Researcher: Which surface does this antibody Fv cover on its target, a recombinase family protein from Streptomyces zhihengii?

Target sequence: MITPGDDYGEGARQDRFGQLHARRRDMLATLNPPTCGFRVVPYALTVHPVAPSATLQRVRAYAAFRGWRVVRDGLWDNGGMDRPDARDGWMEALSLVRNGVADGIVTFDAAAVSALPSEYAAVLDELQNRAGFLAHVPPNWKEGADVAARP

Starting design: VH: EVQLVESGGGVVQPGRSLRLSCAASGFTVSNHNMHWVRQAPGKGPEWVAVISYENGETHSADSVKGRFTISRDNSFNTLYLQMNSLGPEDTAVYYCAREPNTAEGSKYYRKLSFWGQGTLVTVSS VL: QSVLTQPPSVSGAPGQRVTISCTGSSSNNLGKLAVHWYQQLPGRAPKLLIFDDRVRPSGVPDRFSGSKSGTSASLAITGLQTEDEAYYYCQSVGNNLISLVFGGGTKVTVL

Predicted structure:
Amino acid sequence: MITPGDDYGEGARQDRFGQLHARRRDMLATLNPPTCGFRVVPYALTVHPVAPSATLQRVRAYAAFRGWRVVRDGLWDNGGMDRPDARDGWMEALSLVRNGVADGIVTFDAAAVSALPSEYAAVLDELQNRAGFLAHVPPNWKEGADVAARP
Amino acid sequence: EVQLVESGGGVVQPGRSLRLSCAASGFTVSNHNMHWVRQAPGKGPEWVAVISYENGETHSADSVKGRFTISRDNSFNTLYLQMNSLGPEDTAVYYCAREPNTAEGSKYYRKLSFWGQGTLVTVSS
Amino acid sequence: QSVLTQPPSVSGAPGQRVTISCTGSSSNNLGKLAVHWYQQLPGRAPKLLIFDDRVRPSGVPDRFSGSKSGTSASLAITGLQTEDEAYYYCQSVGNNLISLVFGGGTKVTVL
């Protein structure tokens, strides 16, 4: 269930999202990957007339960097401000997780899911009920930028 | 709320023309591949035509090619089907239908997530 | 004529399981193409019931399930209920990857 939250200000919203991002990361960290690796659905939210292709390419590149298998080229919506459960593409991505076709959904950032902590929390609830995860491209991540790190 | 409302159906004589309209609300028609699908009495659906969201390219079934033209008017958020040289075999309920917003290259998965309620076209003398 | 073959009818008593087959032709290889299923209640437009072979959209009861093996797809309805009495159509993509092809439909009758 997605409900409007008690989002009364910028600072309170940022604090709530910090907690939600910690929860999101913990959900992924506690999952055991399947033998062939996690399967993910790339997802983008755009505003007409902006096309999703550049965003989806970056999300797919990050998924490849993580060794995740992309099970669809990506899904998208252009409704911008609609809550996730009103979006055709989001609901299809969620259906792929609910039905065991994918393990997680990957987006560029949290705004692709929702700017409202209550809606974002509801998305995490739904994914957690199916042992699924949500991931975002890290801030400032660039394809090829993390090549230098070695043990 | 997504809605698709077809209109323009009716009884026409063979050889005549008819233009169907599909008014869309709750989404922007130019952001989806939009289709016309028809269903003759007692039969399964038959795909008629598509207009691509990406570049506005159109394609139609061989059975109607050269006679039917799909188009859209983005200002009115409306899809059209111009049907010329109608014959009895064109008698059917005509539906407009929407593909979901899926990634580029999802052509192996094409499906119709929303359908209108249809408009009946009867071609008889 | 349809390139996807379905039986014209199936029937079952309430609570039983029924299955509907959808078989491709040599010109429509379902092994590489997704199969979708639509339910059409009397007097209504078709509604997407199962997509991508076996995925249920939100709101579709789990007594509906889809599967695909080789060139054949199947829709199963378990716990058959009177409101399941409808026509069911399979659909896939044509060889040109642009057109859509539908089965001729299966009438499910609840006895």

Modeller: It covers a helix bearing D88, E92, S95, L96 and N99, and the neighbouring loop and strand from R72 to W76, mainly with CDR-H3 and CDR-L2. Every structure and binding outcome here is a computer prediction, not a measurement. Numbering is sequential along each chain; binder residues are marked heavy or light, and the rest are the target's.

Researcher: Tell me if heavy N31L compromises binding.

Modeller: No, predicted binding is intact, and the starting design stays. This CDR-H1 asparagine hydrogen-bonds to H48 and N78. Leucine cannot, but still rests against N78, so those bonds seem dispensable.

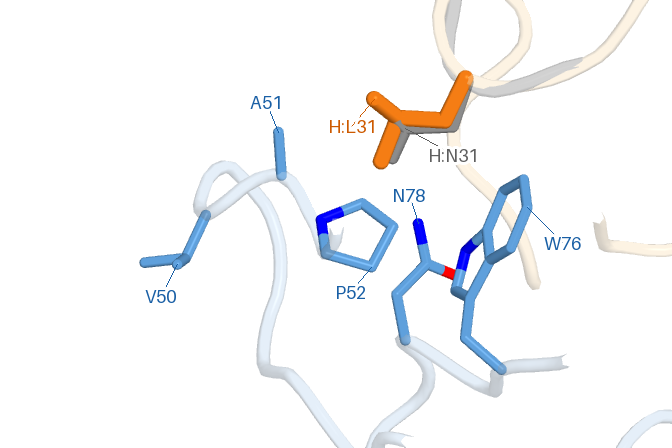
Heavy N31L near W76 and N78, with the old side chain gray, the new one orange and target residues blue. Dashes in these pictures mark polar contacts in a single prediction; the text goes by what most predictions agree on, which may be fewer bonds.

Researcher: How would you describe the impact of light D52K with light V55L?

Modeller: Strongly negative, the model predicts. In CDR-L2, light D52 forms a salt bridge with R72, while light V55 sits against S95, L96 and N99. The variant has no reliable placement. Lysine facing arginine could repel, and leucine could crowd the helix, but their effects can't be separated.

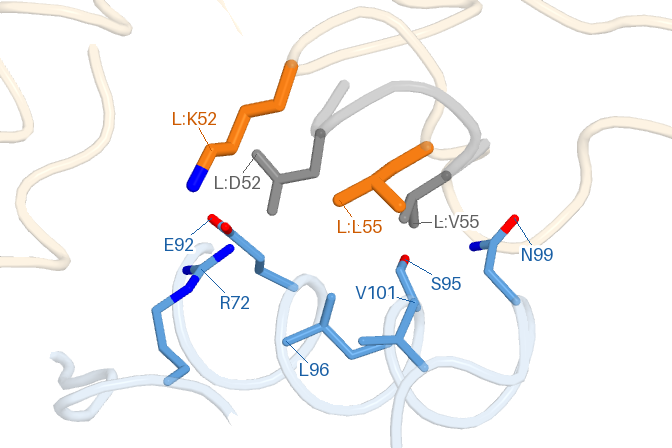
Light D52K and V55L with R72, E92, S95, L96 and N99.

Researcher: Is the heavy A103G version a better binder than the best design so far?

Modeller: No, it's predicted to be poorer. This CDR-H3 position keeps its backbone hydrogen bond to G74 but stops packing against D73 and G74. With nothing replacing it, the lost methyl group probably matters.

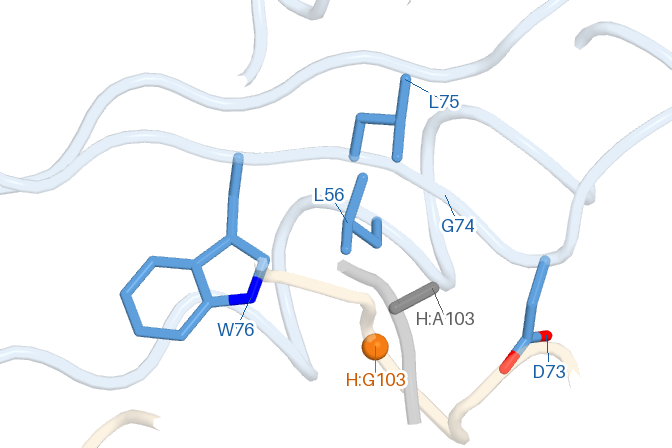
Heavy A103G beside D73 and G74.

Researcher: Tell me if heavy T102V with light F51G compromises binding.

Modeller: Yes, severely, in the prediction. Heavy T102 in CDR-H3 touches L75 and bonds to W76 through its backbone, and the framework residue light F51 lies against E92 and S95. Without the hydroxyl and the aromatic ring, no dependable pose emerges. Either loss could be responsible.

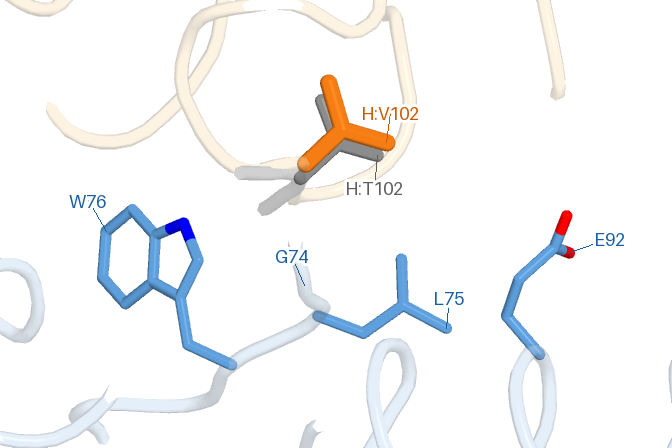
Heavy T102V near L75, W76 and E92.

Researcher: What is the impact of light K32S?

Modeller: Negative, most likely. Neither residue at this CDR-L1 position holds a steady contact with the target, so contacts don't explain the predicted drop.

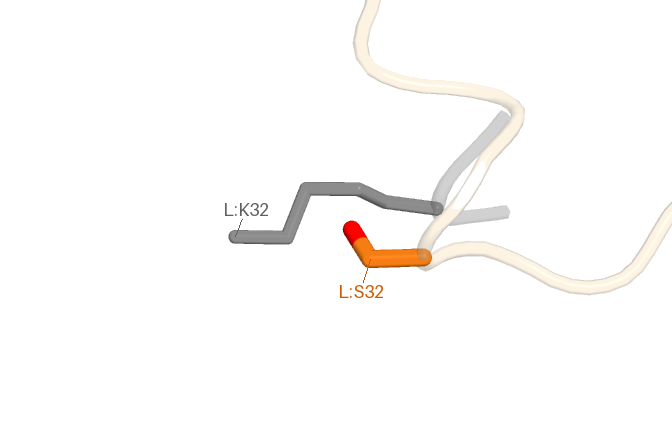
Light K32S, with no target residue close enough to draw.

Researcher: Does heavy Y53N with heavy P100H make a better binder?

Modeller: No, a poorer one is expected. In CDR-H2, the tyrosine packs against W76, which asparagine only grazes. In CDR-H3, histidine gains packing and hydrogen bonds at D88 and E92, which proline hardly reaches. Losing the aromatic contact or proline's rigidity may outweigh those gains.

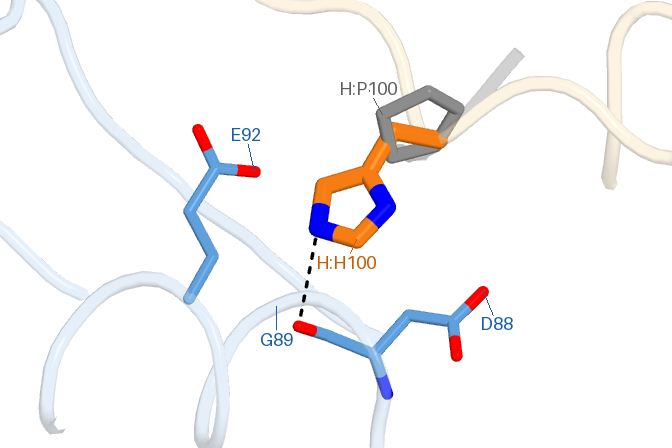
Heavy P100H with D88, G89 and E92.

Researcher: Tell me if heavy K111T compromises binding.

Modeller: Yes, predicted binding falls sharply. This CDR-H3 lysine forms a salt bridge with E92. Threonine is short and uncharged, and the variant finds no convincing pose, suggesting that the charge pair anchors the loop.

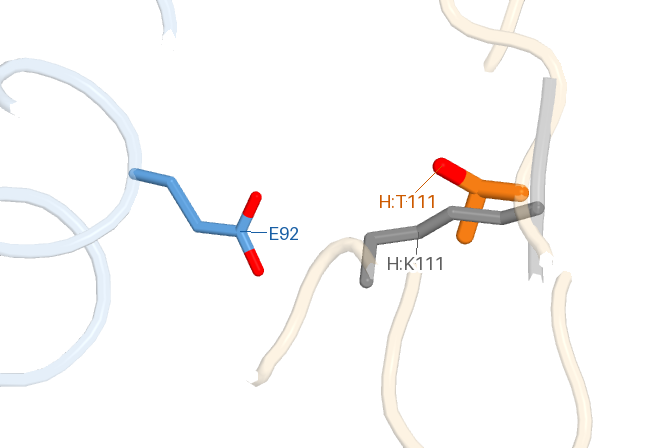
Heavy K111T and E92, with the variant laid onto the earlier design's pose.

Researcher: How would you describe the impact of heavy A103G with heavy E104P?

Modeller: Positive, by the prediction, and this becomes the best design so far. Heavy E104 only brushes S53 and D73, whereas proline packs against L56 and W76. Heavy G103 loses its bond to G74, and heavy N31, Y53 and N101 give up packing. However, heavy N101 now hydrogen-bonds to W76, and heavy T102 pairs backbone to backbone with W76 and reaches D88.

Since glycine alone fares worse, the proline probably drives the gain, offering a nonpolar ring to a hydrophobic patch. Glycine may help the loop accommodate it.

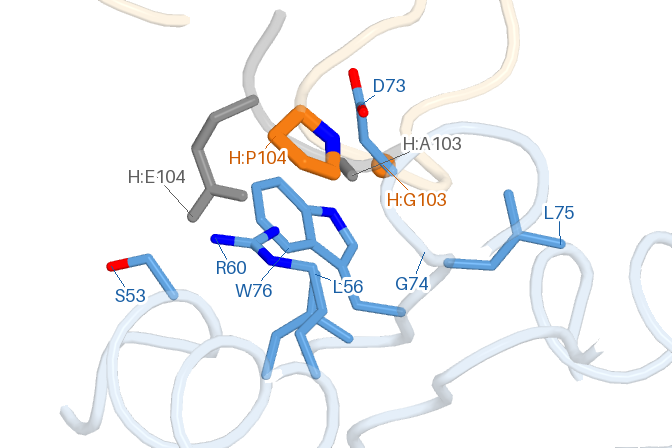
Heavy A103G and E104P with L56, D73, G74 and W76.

Researcher: Is the heavy Y109R version better than that design?

Modeller: Yes, it's the better binder in the model, and it carries forward with the previous two mutations. Like tyrosine, this CDR-H3 arginine packs against R72, despite their shared charge. Heavy T102 gains packing on E92, and light D52 is no longer close to that acid. Arginines can stack, but the benefit may come from these indirect adjustments.

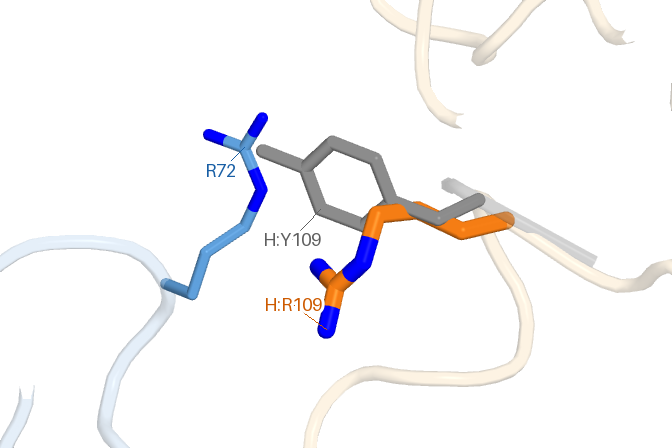
Heavy Y109R beside R72.

Researcher: Tell me if light D52N with light S58A compromises binding.

Modeller: Yes, the predicted loss is large. Light N52 hydrogen-bonds to E92 in place of the salt bridge to R72, and heavy R109 loses its packing on R72 too. Light position 58 only skims M91, S95 and R98 either way, so I suspect the missing charge, though it isn't isolated.

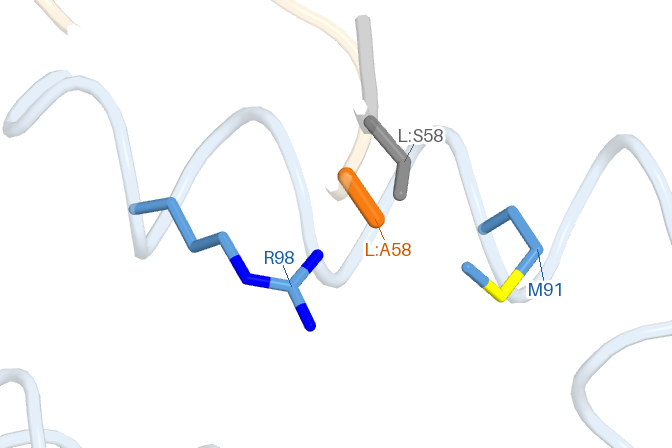
Light S58A near M91 and R98.

Researcher: What impact does heavy T102E have?

Modeller: A strongly negative one, most likely. Threonine now pairs with the W76 backbone, fits against D88, G89 and E92, and hydrogen-bonds to E92. Glutamate instead forms a salt bridge with R72 and touches L75, with its charge near the acidic E92. Heavy P104 loses L56 and W76, so the new bridge seems to come at the cost of the loop's fit.

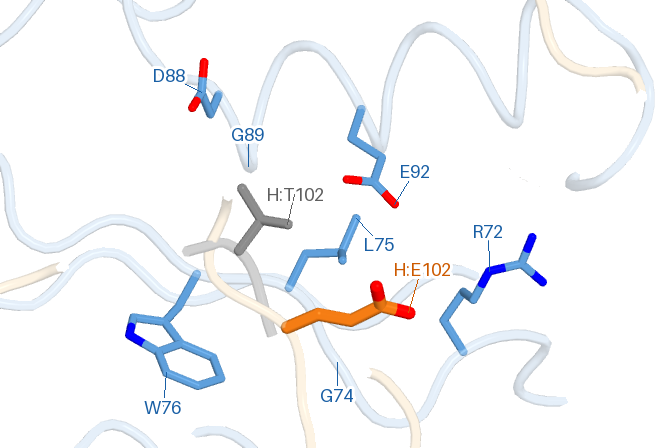
Heavy T102E among R72, L75, W76 and E92.

Researcher: Is the version with light D52Q and light P57R a better binder?

Modeller: No, it's predicted to be far poorer. Glutamine scarcely reaches R72 or E92, and the salt bridge is gone. Light position 57, also in CDR-L2, only grazes S95 before and after. Neutralizing light D52 is again a plausible cause, though the arginine may contribute.

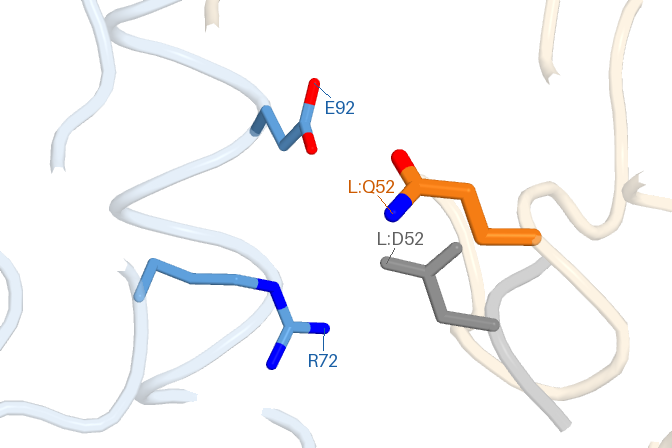
Light D52Q with R72 and E92.

Researcher: Tell me if light V55F compromises binding.

Modeller: Yes, modelled binding is much weaker. Phenylalanine keeps L96 and N99 and reaches V101, but loses S95, and light D52 ends up near the like-charged E92. Compact valine apparently fits this helix better than a bulky ring.

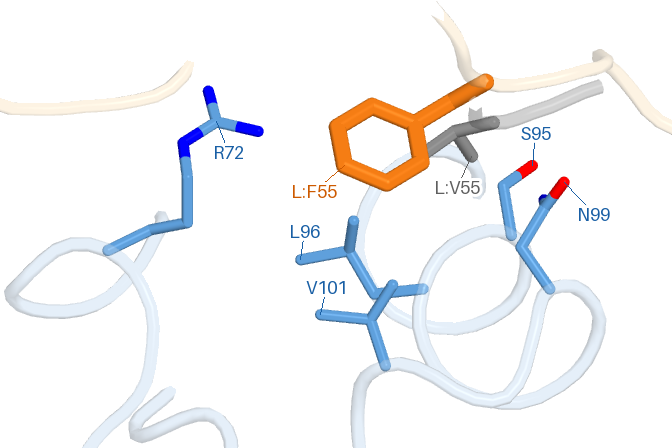
Light V55F with S95, L96, N99 and V101.

Researcher: How would you describe the impact of heavy T102K?

Modeller: Strongly negative, the model says. Lysine makes a salt bridge with E92, but the pose shifts, the backbone pairing with W76 disappears and heavy P104 leaves its hydrophobic patch. Long side chains of either charge fare badly here, pointing to a need for a small one.

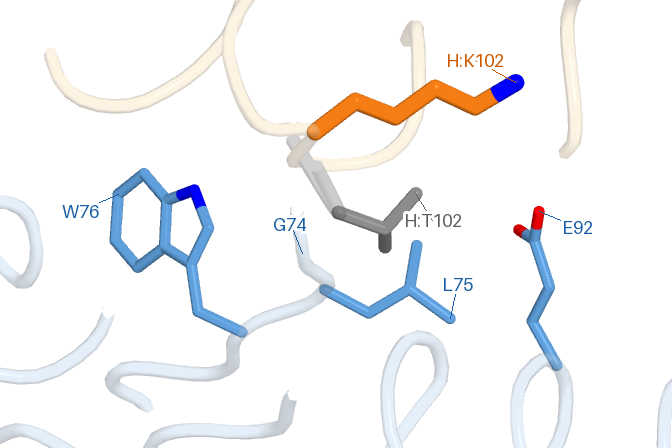
Heavy T102K near W76 and E92, with the old binder laid onto the new pose.

Researcher: Does light P57R alone make a better binder than the best design so far?

Modeller: No, a poorer one is predicted. Proline's faint contact with S95 goes, arginine finds no steady partner, and heavy R109 stops packing on R72. Proline may hold the loop's shape. The drop is smaller than with light D52Q included, suggesting that mutation adds its own harm.

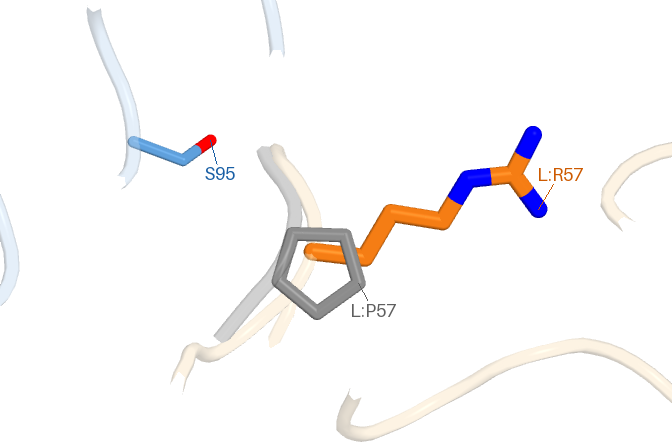
Light P57R near S95.

Researcher: Tell me if heavy P100L compromises binding.

Modeller: Yes, predicted binding suffers greatly. Proline hardly contacts D88 and E92, while leucine packs against L75 and E92. But the pose moves, and heavy T102 loses its hold on W76, D88 and G89. As in the histidine trial, more contact accompanies a worse result, so proline may serve to shape CDR-H3.

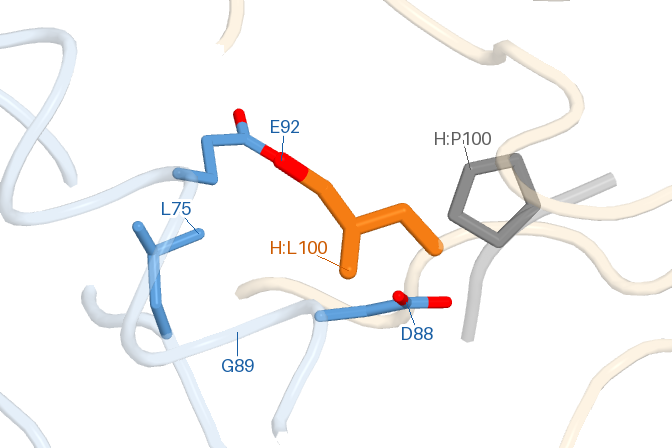
Heavy P100L with L75, D88, G89 and E92.

Researcher: Which design is best overall?

Modeller: The one carrying heavy A103G, E104P and Y109R. It is predicted to bind far better than the start, with a confidently modelled interface.

Final design: VH: EVQLVESGGGVVQPGRSLRLSCAASGFTVSNHNMHWVRQAPGKGPEWVAVISYENGETHSADSVKGRFTISRDNSFNTLYLQMNSLGPEDTAVYYCAREPNTGPGSKYRRKLSFWGQGTLVTVSS VL: QSVLTQPPSVSGAPGQRVTISCTGSSSNNLGKLAVHWYQQLPGRAPKLLIFDDRVRPSGVPDRFSGSKSGTSASLAITGLQTEDEAYYYCQSVGNNLISLVFGGGTKVTVL

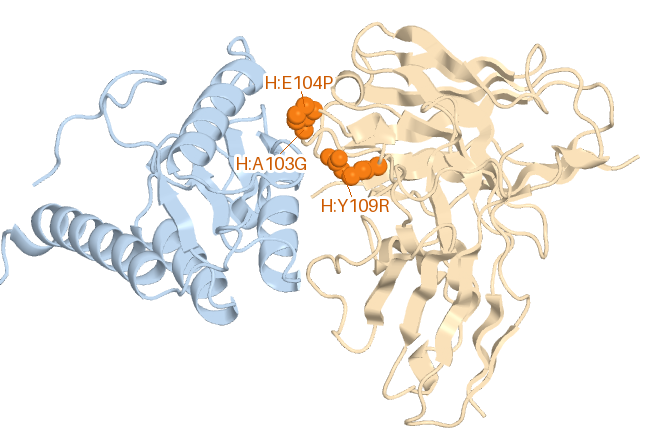
The final complex, with the target pale blue, the binder pale orange and the mutated side chains as orange spheres.

Researcher: What does this target want from a binder?

Modeller: The predictions favor complementary charges: heavy K111 for E92, light D52 for R72 and heavy R98, which no trial changes, for D88. They favor small, polar heavy T102 between the strand and helix, heavy P104 against L56 and W76 with glycine before it, and arginine over tyrosine at heavy 109. Along the helix, the design keeps aromatic light F51, compact light V55 and the hydrogen bonds from light R56 to N99.

The predictions argue against removing the charges at heavy 111 or light 52, enlarging heavy T102 or light V55, and replacing heavy P100 or light P57. A new contact seems worth little here if it displaces the CDR-H3 backbone from W76.